Covering a protein surface that mixes oily and charged groups is a problem of matching: nonpolar side chains gain from being buried, while polar ones need a partner to replace the water they lose. The site considered here, on a DUF6876 domain-containing protein, poses this problem across a helical face, a neighbouring strand and an adjoining loop. The binder is an antibody Fv, and residues are numbered sequentially along each chain, without an antibody numbering scheme.

The target, which may be one domain of the protein: MTLSKSDLSQFYGTTAYHPWSILFRNMFLTDGAKHVAEEGNAYWLMDAIASHQPDCLKHQMLREIQFWKLERKGNGAVLTCKKDSGHKPTVRQEIEFTDFPLDEIALYVAPIDDRRYVIMLPTEN

The starting binder: VH: EVQLQESGPGLVQPSQSLSITCTVSGFSDTFQIDHWVRQSPGKGLEWLGVILDHGTTEYNAAFISRLSISKDNSKSQVFFKMNSLQTNDTAIYFCVRQNVGIRALYYWGQGTLVTVSA VL: DVLMTQTPLSLPVSLGDQASISCRSSQTYLESFGDYGFEWYLQKPGQSPKLLIYKASKRASGVPDRFSGSGSGTDFTLKISRVEAADLGVYYCFQGFQFPLTFGGGTKLEIK

Predicted starting complex, target first:
Amino acid sequence: MTLSKSDLSQFYGTTAYHPWSILFRNMFLTDGAKHVAEEGNAYWLMDAIASHQPDCLKHQMLREIQFWKLERKGNGAVLTCKKDSGHKPTVRQEIEFTDFPLDEIALYVAPIDDRRYVIMLPTEN
Amino acid sequence: EVQLQESGPGLVQPSQSLSITCTVSGFSDTFQIDHWVRQSPGKGLEWLGVILDHGTTEYNAAFISRLSISKDNSKSQVFFKMNSLQTNDTAIYFCVRQNVGIRALYYWGQGTLVTVSA
Amino acid sequence: DVLMTQTPLSLPVSLGDQASISCRSSQTYLESFGDYGFEWYLQKPGQSPKLLIYKASKRASGVPDRFSGSGSGTDFTLKISRVEAADLGVYYCFQGFQFPLTFGGGTKLEIK
């Protein structure tokens, strides 16, 4: 199944916060983020975002919201996290290769409560 | 192309510690997830643990009291240490790098045989 | 721990036969943990295990289409439509849904 940009427009909110990895017990996916992970073969992307959280959460602005973007480059991709649209990336990770089906995708991370965080599509914020 | 090479001691005496170094080449050093797996005639393939690029680890509970996984990103190396070896720890030990795109145990080293014998 | 039970333990075949290997997990896949994947591996003598199938049914790069994986829940199957000499070795199933990650005991595909 190939993920398309039009598929993403159907997600406005979420019915639940979905755990996906026992490595990241305090991290969750919205319905839209779960759809991306499943249909885009992209649970690795959720893992990558989650793995950066100890570093991200040192920054006050990133405890409130994080702006993640994955952009394809050749056979691979570049993953970035920004504090705001006008800021330099706080995180930049090069991915050697991936079969992610879209040229790019944006994801947000936001707190559920003091300890737990959720990955979501921008339209679900 | 990603390549992994294990370097270990070969022969270890009972009660001693095992140290194995996995050297990884052929890709970016940005973020990686590395596993250790061993294979023995009695128990087949056993997953031992995993380390993420930032040092977070998870261990098989059966080994957690004597197992330590660490890494040095500047050298592209992953380290495996297991204490208190006994003869039933005789096995081929593999380092395995997870493929980031498909999230599967794709890149396997050749393995290094460790024999525990008095 | 999730127990992965493979059957048969030994599968004698003639070249050109269809082969079928089953793997049963002691626990069902929890959808909320995503797709670490149910995987199949082939290990030839003197070699490391080699990924054949990930996410239960997707072939790894370079794996011929005569290999197919299927299944869900607790029951998974690997089929080889026309066995070639290069397919001989030991096949392992693997679950990545729950720590500790676990392998099946293996199925040796060998000549009758």
């Amino acid at each position: 199944m190939t993920l398309s940009k039009s598929d993403l427009s159907q997600f406005y909110g979420t019915t639940a916060y979905h755990p996906w990895s026992i490595l990241f017990r305090n991290m969750f996916l919205t319905d839209g983020a779960k759809h991306v992970a499943e249909e885009g073969n992209a649970y690795w992307l959720m893992d990558a975002i989650a793995s950066h959280q100890p570093d991200c959460l040192k920054h006050q602005m990133l405890r409130e919201i994080q702006f993640w973007k994955l952009e394809r480059k050749g056979n691979g991709a570049v993953l970035t996290c920004k504090k705001d649209s006008g800021h330099k990336p706080t995180v930049r990770q090069e991915i050697e290769f991936t079969d992610f089906p879209l040229d790019e995708i944006a994801l947000y991370v936001a707190p559920i409560d003091d300890r737990r965080y959720v990955i979501m599509l921008p339209t679900e914020n | 192309e990603v390549q992994l090479q294990e370097s270990g001691p070969g022969l270890v005496q009972p009660s001693q510690s095992l140290s194995i170094t996995c050297t990884v080449s052929g890709f970016s050093d940005t973020f990686q997830i590395d596993h250790w797996v061993r294979q023995s005639p009695g128990k087949g393939l056993e997953w031992l643990g995993v380390i993420l690029d930032h040092g977070t680890t998870e261990y098989n509970a059966a080994f957690i009291s004597r197992l330590s996984i660490s890494k040095d990103n500047s050298k592209s190396q992953v380290f495996f240490k297991m204490n208190s070896l006994q003869t039933n720890d005789t096995a081929i030990y593999f380092c395995v790098r997870q493929n980031v795109g498909i999230r599967a145990l794709y890149y396997w080293g050749q393995g290094t045989l460790v024999t525990v014998s008095a | 721990d999730v127990l992965m039970t493979q059957t048969p333990l030994s599968l004698p075949v003639s070249l050109g036969d269809q082969a079928s290997i089953s793997c049963r997990s002691s626990q069902t896949y929890l959808e909320s943990f995503g797709d670490y994947g149910f995987e199949w591996y082939l290990q030839k003598p003197g070699q490391s295990p080699k990924l054949l199938i990930y996410k239960a049914s997707k072939r790894a790069s370079g794996v011929p289409d005569r290999f197919s994986g299927s299944g869900s829940g607790t029951d998974f199957t690997l089929k080889i439509s026309r066995v070639e000499a290069a397919d001989l070795g030991v096949y392992y199933c693997f679950q990545g849904f729950q720590f500790p990650l676990t392998f099946g005991g293996g199925t040796k595909l060998e000549i009758k």

All structures and binding outcomes here are computational estimates, and none has been measured.

At the start, the heavy chain lies against the target's helical face. Heavy-chain V100 packs on target W44, R103 forms a salt bridge with target D47, and F31 and H54 meet target S51. Light-chain F33 and F99 cover the target loop from W20 to L23. Each variant is built on the best design so far, called the reference, and is compared with it.

Carrying heavy-chain E58R/N99T, the binder is predicted to be weaker than the reference. E58, in CDR-H2, has no steady contact, and arginine there only grazes target I22 and L23. In CDR-H3, threonine gives up the faint contact of N99 with target F97. The charge reversal puts a cation near target R25, so repulsion is a plausible cost, although the two changes cannot be separated.

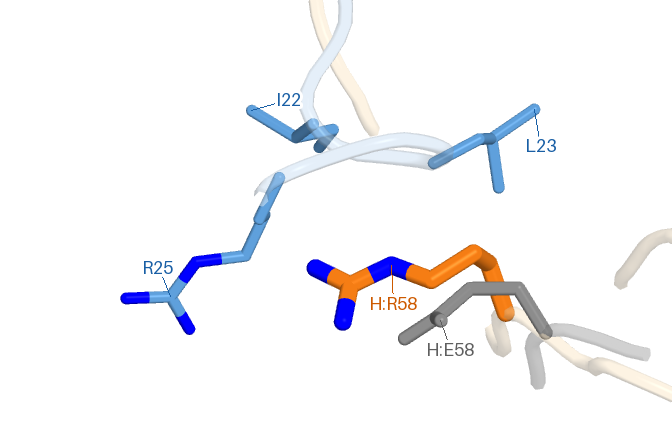
Heavy-chain E58R with target I22, L23 and R25; in the close-ups, the old side chain is gray, the new one orange and the target's residues blue. Each close-up shows one of several predicted models, with close polar atoms joined by dashes; the text follows the consensus of the predictions, so the two can differ.

With light-chain F33V/D35G, the binder is expected to bind worse than the reference. In CDR-L1, F33 packs on target W20, S21 and I22, while D35 lightly touches target N41 and Y43. Valine offers less surface than the ring, and glycine may loosen the loop. The variant cannot be placed on the target with confidence, however, so its contacts are unknown and neither change can be singled out.

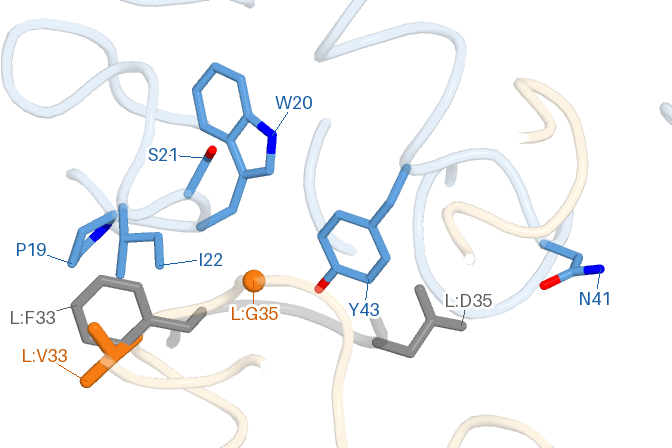
Light-chain F33V/D35G with target P19 to I22, N41 and Y43.

For heavy-chain I102N/R103Y, predicted binding moves neither up nor down. Position 102 of CDR-H3 has no steady contact with either side chain. R103 packs on target Y43 and W44 and pairs with D47, whereas tyrosine packs on target W20 and Y43 and hydrogen-bonds to W20 and D47. The pose shifts, adding a backbone hydrogen bond between light-chain F97 and target R25. These new interactions seem to make up for the salt bridge, but with no net gain the starting design remains the reference.

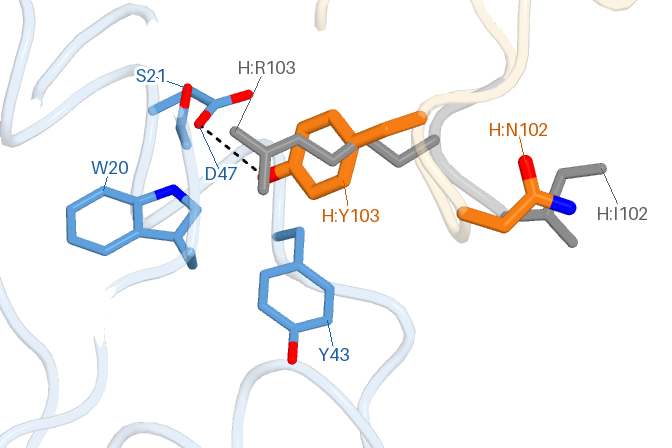
Heavy-chain I102N/R103Y with target W20, S21, Y43 and D47, the old binder laid onto the new pose.

The light-chain changes Y36R/F99L are computed to be unfavorable. Y36, in CDR-L1, brushes the target loop and D47, and F99, in CDR-L3, packs on target I22 and L23. No reliable pose emerges for the variant. Removing aromatic rings and adding a charge beside this nonpolar patch could explain the loss, but that inference rests on the old contacts alone.

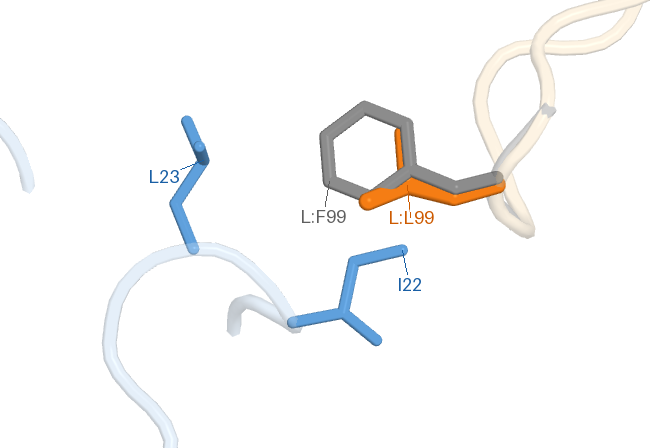
Light-chain F99L with target I22 and L23, the variant laid onto the earlier design's pose.

Think of heavy-chain S28R/V100F as a predicted upgrade to binding. S28, in CDR-H1, has no steady contact, while arginine reaches a salt bridge with target E96 and packs on target F97. In CDR-H3, phenylalanine keeps the valine's contact with target W44 and offers the indole a broader surface. Elsewhere, light-chain F33 gains packing on target P19, and light-chain D35 gains hydrogen bonds to target W20 and S21. Either change could be responsible, and both pass into the new reference.

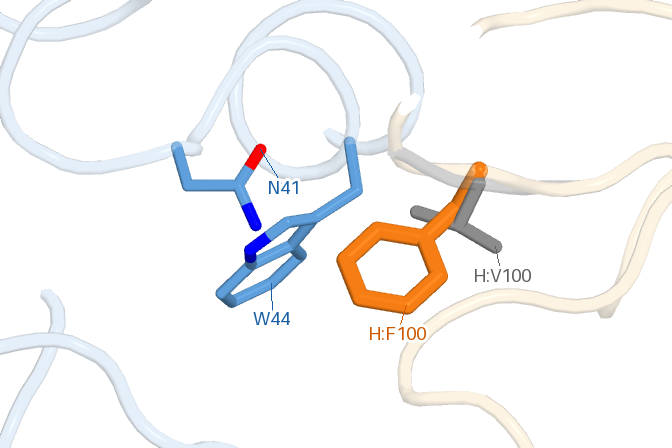
Heavy-chain V100F with target N41 and W44, the old binder laid onto the new pose.

Set against this reference, the heavy-chain H54A variant is inferior in modelled binding. The CDR-H2 histidine hydrogen-bonds to target S51 and packs on S51 and H52. Alanine has no polar side-chain atom and only just reaches S51. Because the change is made alone, the loss belongs to this position, and it suggests that this polar part of the helix rewards a side chain that can both pack and hydrogen-bond.

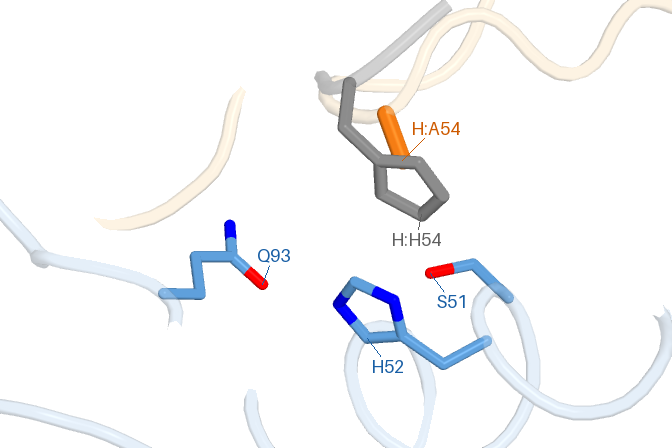
Heavy-chain H54A with target S51, H52 and Q93.

Carrying heavy-chain F31I and light-chain F33P, the binder is probably a far weaker one. In the reference, the CDR-H1 ring of F31 lies on target W44, D47 and A48. Isoleucine sits instead on target A48, S51, H52 and Q93. Proline trades the packing of F33 along target P19 to I22 for glancing contacts and may also distort CDR-L1. As the pose shifts, heavy-chain T30 loses its hold on target W44 and F97, and H54 loses its hydrogen bond to target S51. New packing by heavy-chain H54 and R103 evidently does not compensate.

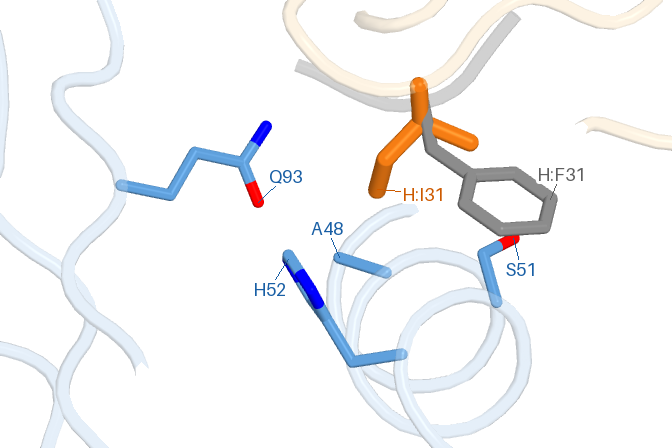
Heavy-chain F31I with target A48, S51, H52 and Q93, the old binder laid onto the new pose.

With heavy-chain G101F, the binder is predicted to bind far better than the reference. The CDR-H3 glycine merely skims target N41, whereas phenylalanine packs on target W44 and I95, bridging nonpolar groups from the helix and the strand. The pose shifts, and heavy-chain F100 gains packing on target A48, H54 on P54, and R103 on D47. The same T30 contacts and H54 hydrogen bond are lost as in the preceding variant, so those losses need not be costly in themselves. Burial of the new ring is the likeliest source of the gain, and this variant becomes the reference.

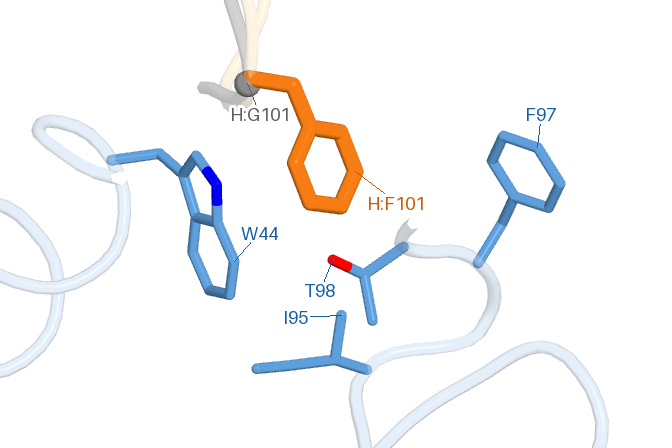
Heavy-chain G101F with target W44, I95, F97 and T98, the old binder laid onto the new pose.

For heavy-chain F31I/F100Y, the predicted direction of binding is downward. F31 now packs on target S51, as does the isoleucine. Tyrosine at 100 keeps target W44 but loses A48, perhaps because its hydroxyl fits poorly against that small nonpolar residue. Added packing of light-chain D35 and Y36 on the target loop does not offset the loss. F31I has now appeared in two weaker variants, though never alone.

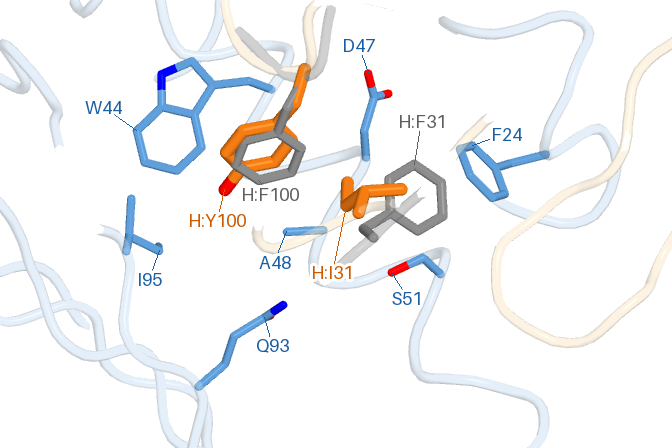
Heavy-chain F31I/F100Y with target residues including W44, D47, A48 and S51.

Light-chain F33N/F99T is modelled as unfavorable. F33 packs on target I22 in the reference, while asparagine scarcely reaches target W20. Threonine at 99 keeps target I22 and adds a hydrogen bond to R25, but lets go of L23. Small polar side chains probably leave the nonpolar loop poorly covered, and an exposed hydrogen bond, which competes with water, may repay little of that cost.

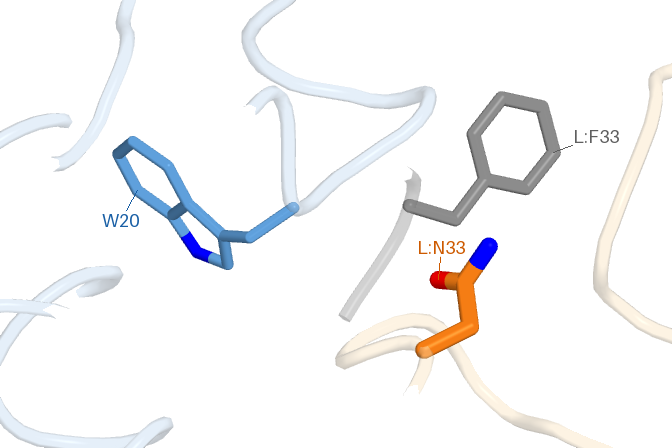
Light-chain F33N with target W20, the old binder laid onto the new pose.

Heavy-chain F31Y/I33S amounts to a large downgrade in predicted binding. Tyrosine has no steady contact where F31 packs on target S51, and serine hardly touches target L23, on which I33 packs. CDR-H1 thus loosens its grip on both helix and loop. The added polarity may suit neither position, but the share of each is unknown.

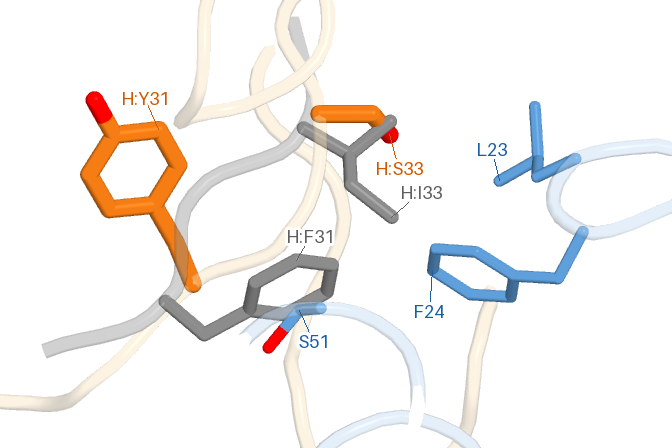
Heavy-chain F31Y/I33S with target L23, F24 and S51.

The heavy-chain R28S variant is computed to be indistinguishable from the reference, which keeps its arginine. In the present pose, R28 only grazes target E96. Serine has no steady contact, and light-chain S32 picks up a hydrogen bond to the backbone of target P19. The arginine therefore seems dispensable here. That hints that V100F supplied the earlier gain, although the pose has changed since then.

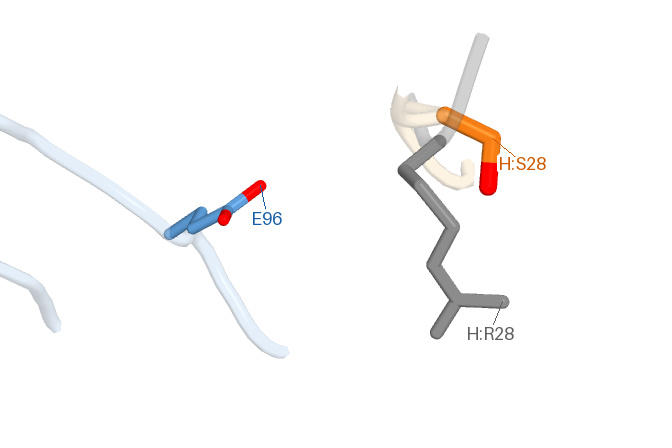
Heavy-chain R28S with target E96.

Carrying light-chain G96F/F97R, the binder is probably stronger than the reference. In CDR-L3, G96 is barely in reach of target I22, whereas phenylalanine packs on both I22 and L23. Position 97 only brushes I22 with either side chain. The contacts point to the new ring covering the aliphatic patch, though no variant tests it alone. Both changes are carried into the new reference.

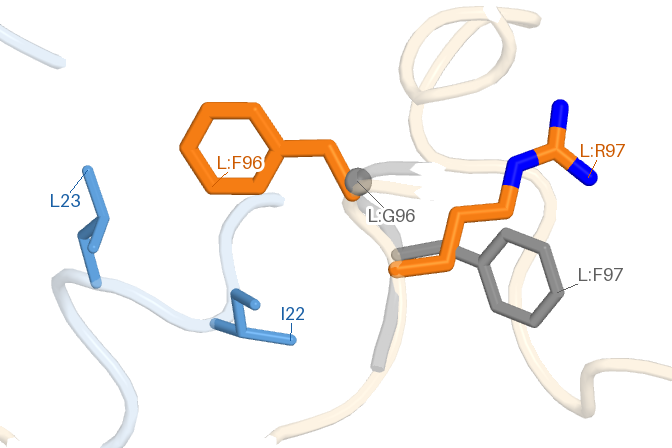
Light-chain G96F/F97R with target I22 and L23.

With light-chain F33V/K58D, the binder is expected to bind like the reference, which stays unchanged. Valine packs on target W20 and Y43, where F33 packs on W20, S21 and I22. Position 58, in CDR-L2, has no steady contact with either charge. An aromatic ring at 33 is thus not essential in this design. The earlier loss with F33V may have come from D35G, or the ring may matter less now that light-chain F96 covers target I22.

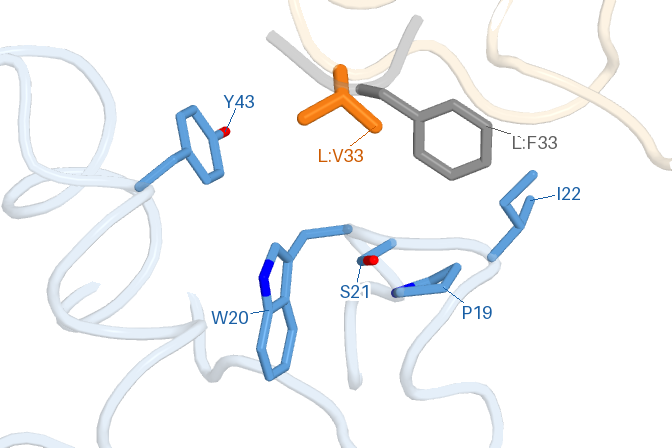
Light-chain F33V with target P19 to I22 and Y43.

For heavy-chain R28K/E58D, predicted binding shows no clear movement, and the reference is retained. Lysine drops the marginal contact of R28 with target E96. E58 by now forms a salt bridge with target R25, and the shorter aspartate preserves it. Together with the weaker E58R variant, this suggests that charge matters more than length at 58.

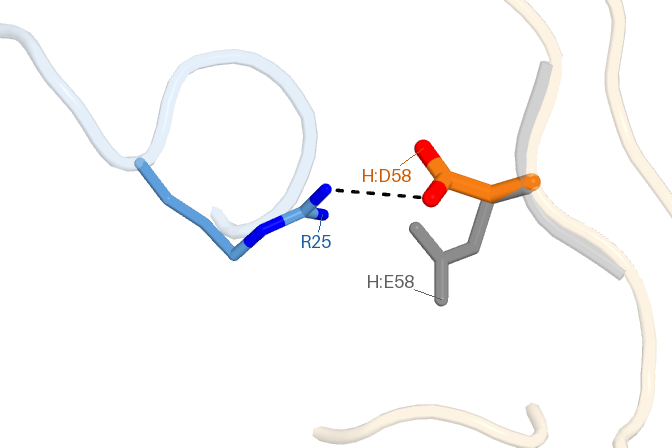
Heavy-chain E58D with target R25.

Heavy-chain Q98I with light-chain R97Y is predicted to be unfavorable. Position 98, in CDR-H3, only skims target L23 before and after, and the same holds for position 97 and target I22. These contacts do not explain the result. Heavy-chain H54 does lose a hydrogen bond to target D55, which may reflect an indirect disturbance.

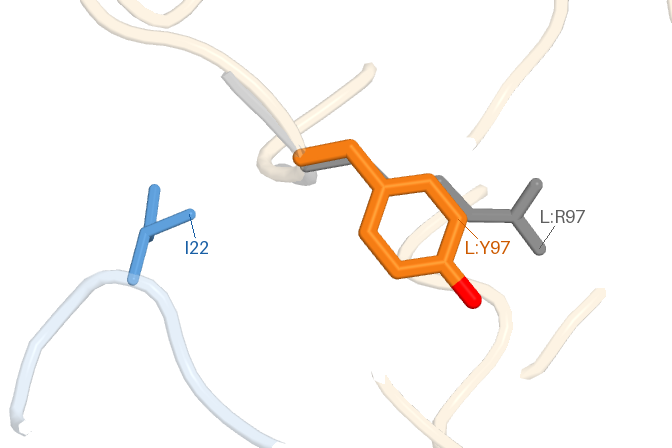
Light-chain R97Y with target I22.

The best design overall carries heavy-chain S28R/V100F/G101F and light-chain G96F/F97R. It is predicted to bind far better than the start, and its interface is modelled with confidence.

Its sequence: VH: EVQLQESGPGLVQPSQSLSITCTVSGFRDTFQIDHWVRQSPGKGLEWLGVILDHGTTEYNAAFISRLSISKDNSKSQVFFKMNSLQTNDTAIYFCVRQNFFIRALYYWGQGTLVTVSA VL: DVLMTQTPLSLPVSLGDQASISCRSSQTYLESFGDYGFEWYLQKPGQSPKLLIYKASKRASGVPDRFSGSGSGTDFTLKISRVEAADLGVYYCFQFRQFPLTFGGGTKLEIK

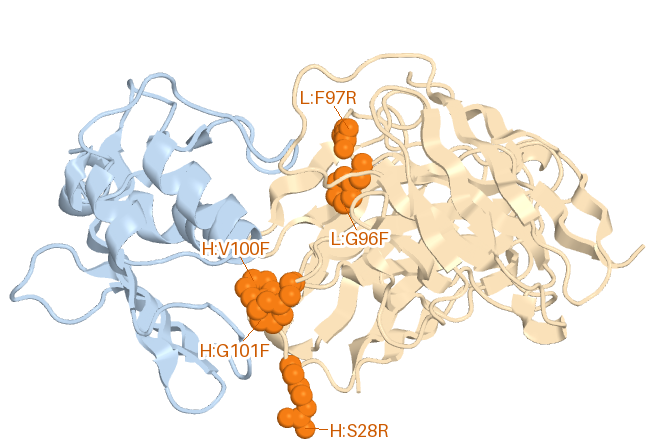
The whole final complex, with the target pale blue, the binder pale orange and the side chains that differ from the start as orange spheres.

The predictions favor a binder that covers two nonpolar patches on this target. The patch formed by W44, A48 and I95 takes phenylalanines at heavy-chain 100 and 101, with the clearest evidence for 101. The patch at target I22 and L23 takes phenylalanines at light-chain 96 and 99, supported by heavy-chain I33 and L52. Heavy-chain F31 is best left on the helix, since every variant replacing it is predicted to be weaker, although each carries another change. Light-chain 33 can be phenylalanine or, in the best design, valine.

Around these patches, the predictions favor matched polar partners: histidine at heavy-chain 54 for target S51 and D55, an acid at heavy-chain 58 for target R25, and a hydrogen-bond donor at heavy-chain 103 for target D47, either arginine or, in the starting design, tyrosine. Heavy-chain 28 and light-chain 58 appear to contribute little. The changes to avoid are those that strip the side chain from heavy-chain 54, place a positive charge at heavy-chain 58, or put polar groups where nonpolar side chains cover the two patches.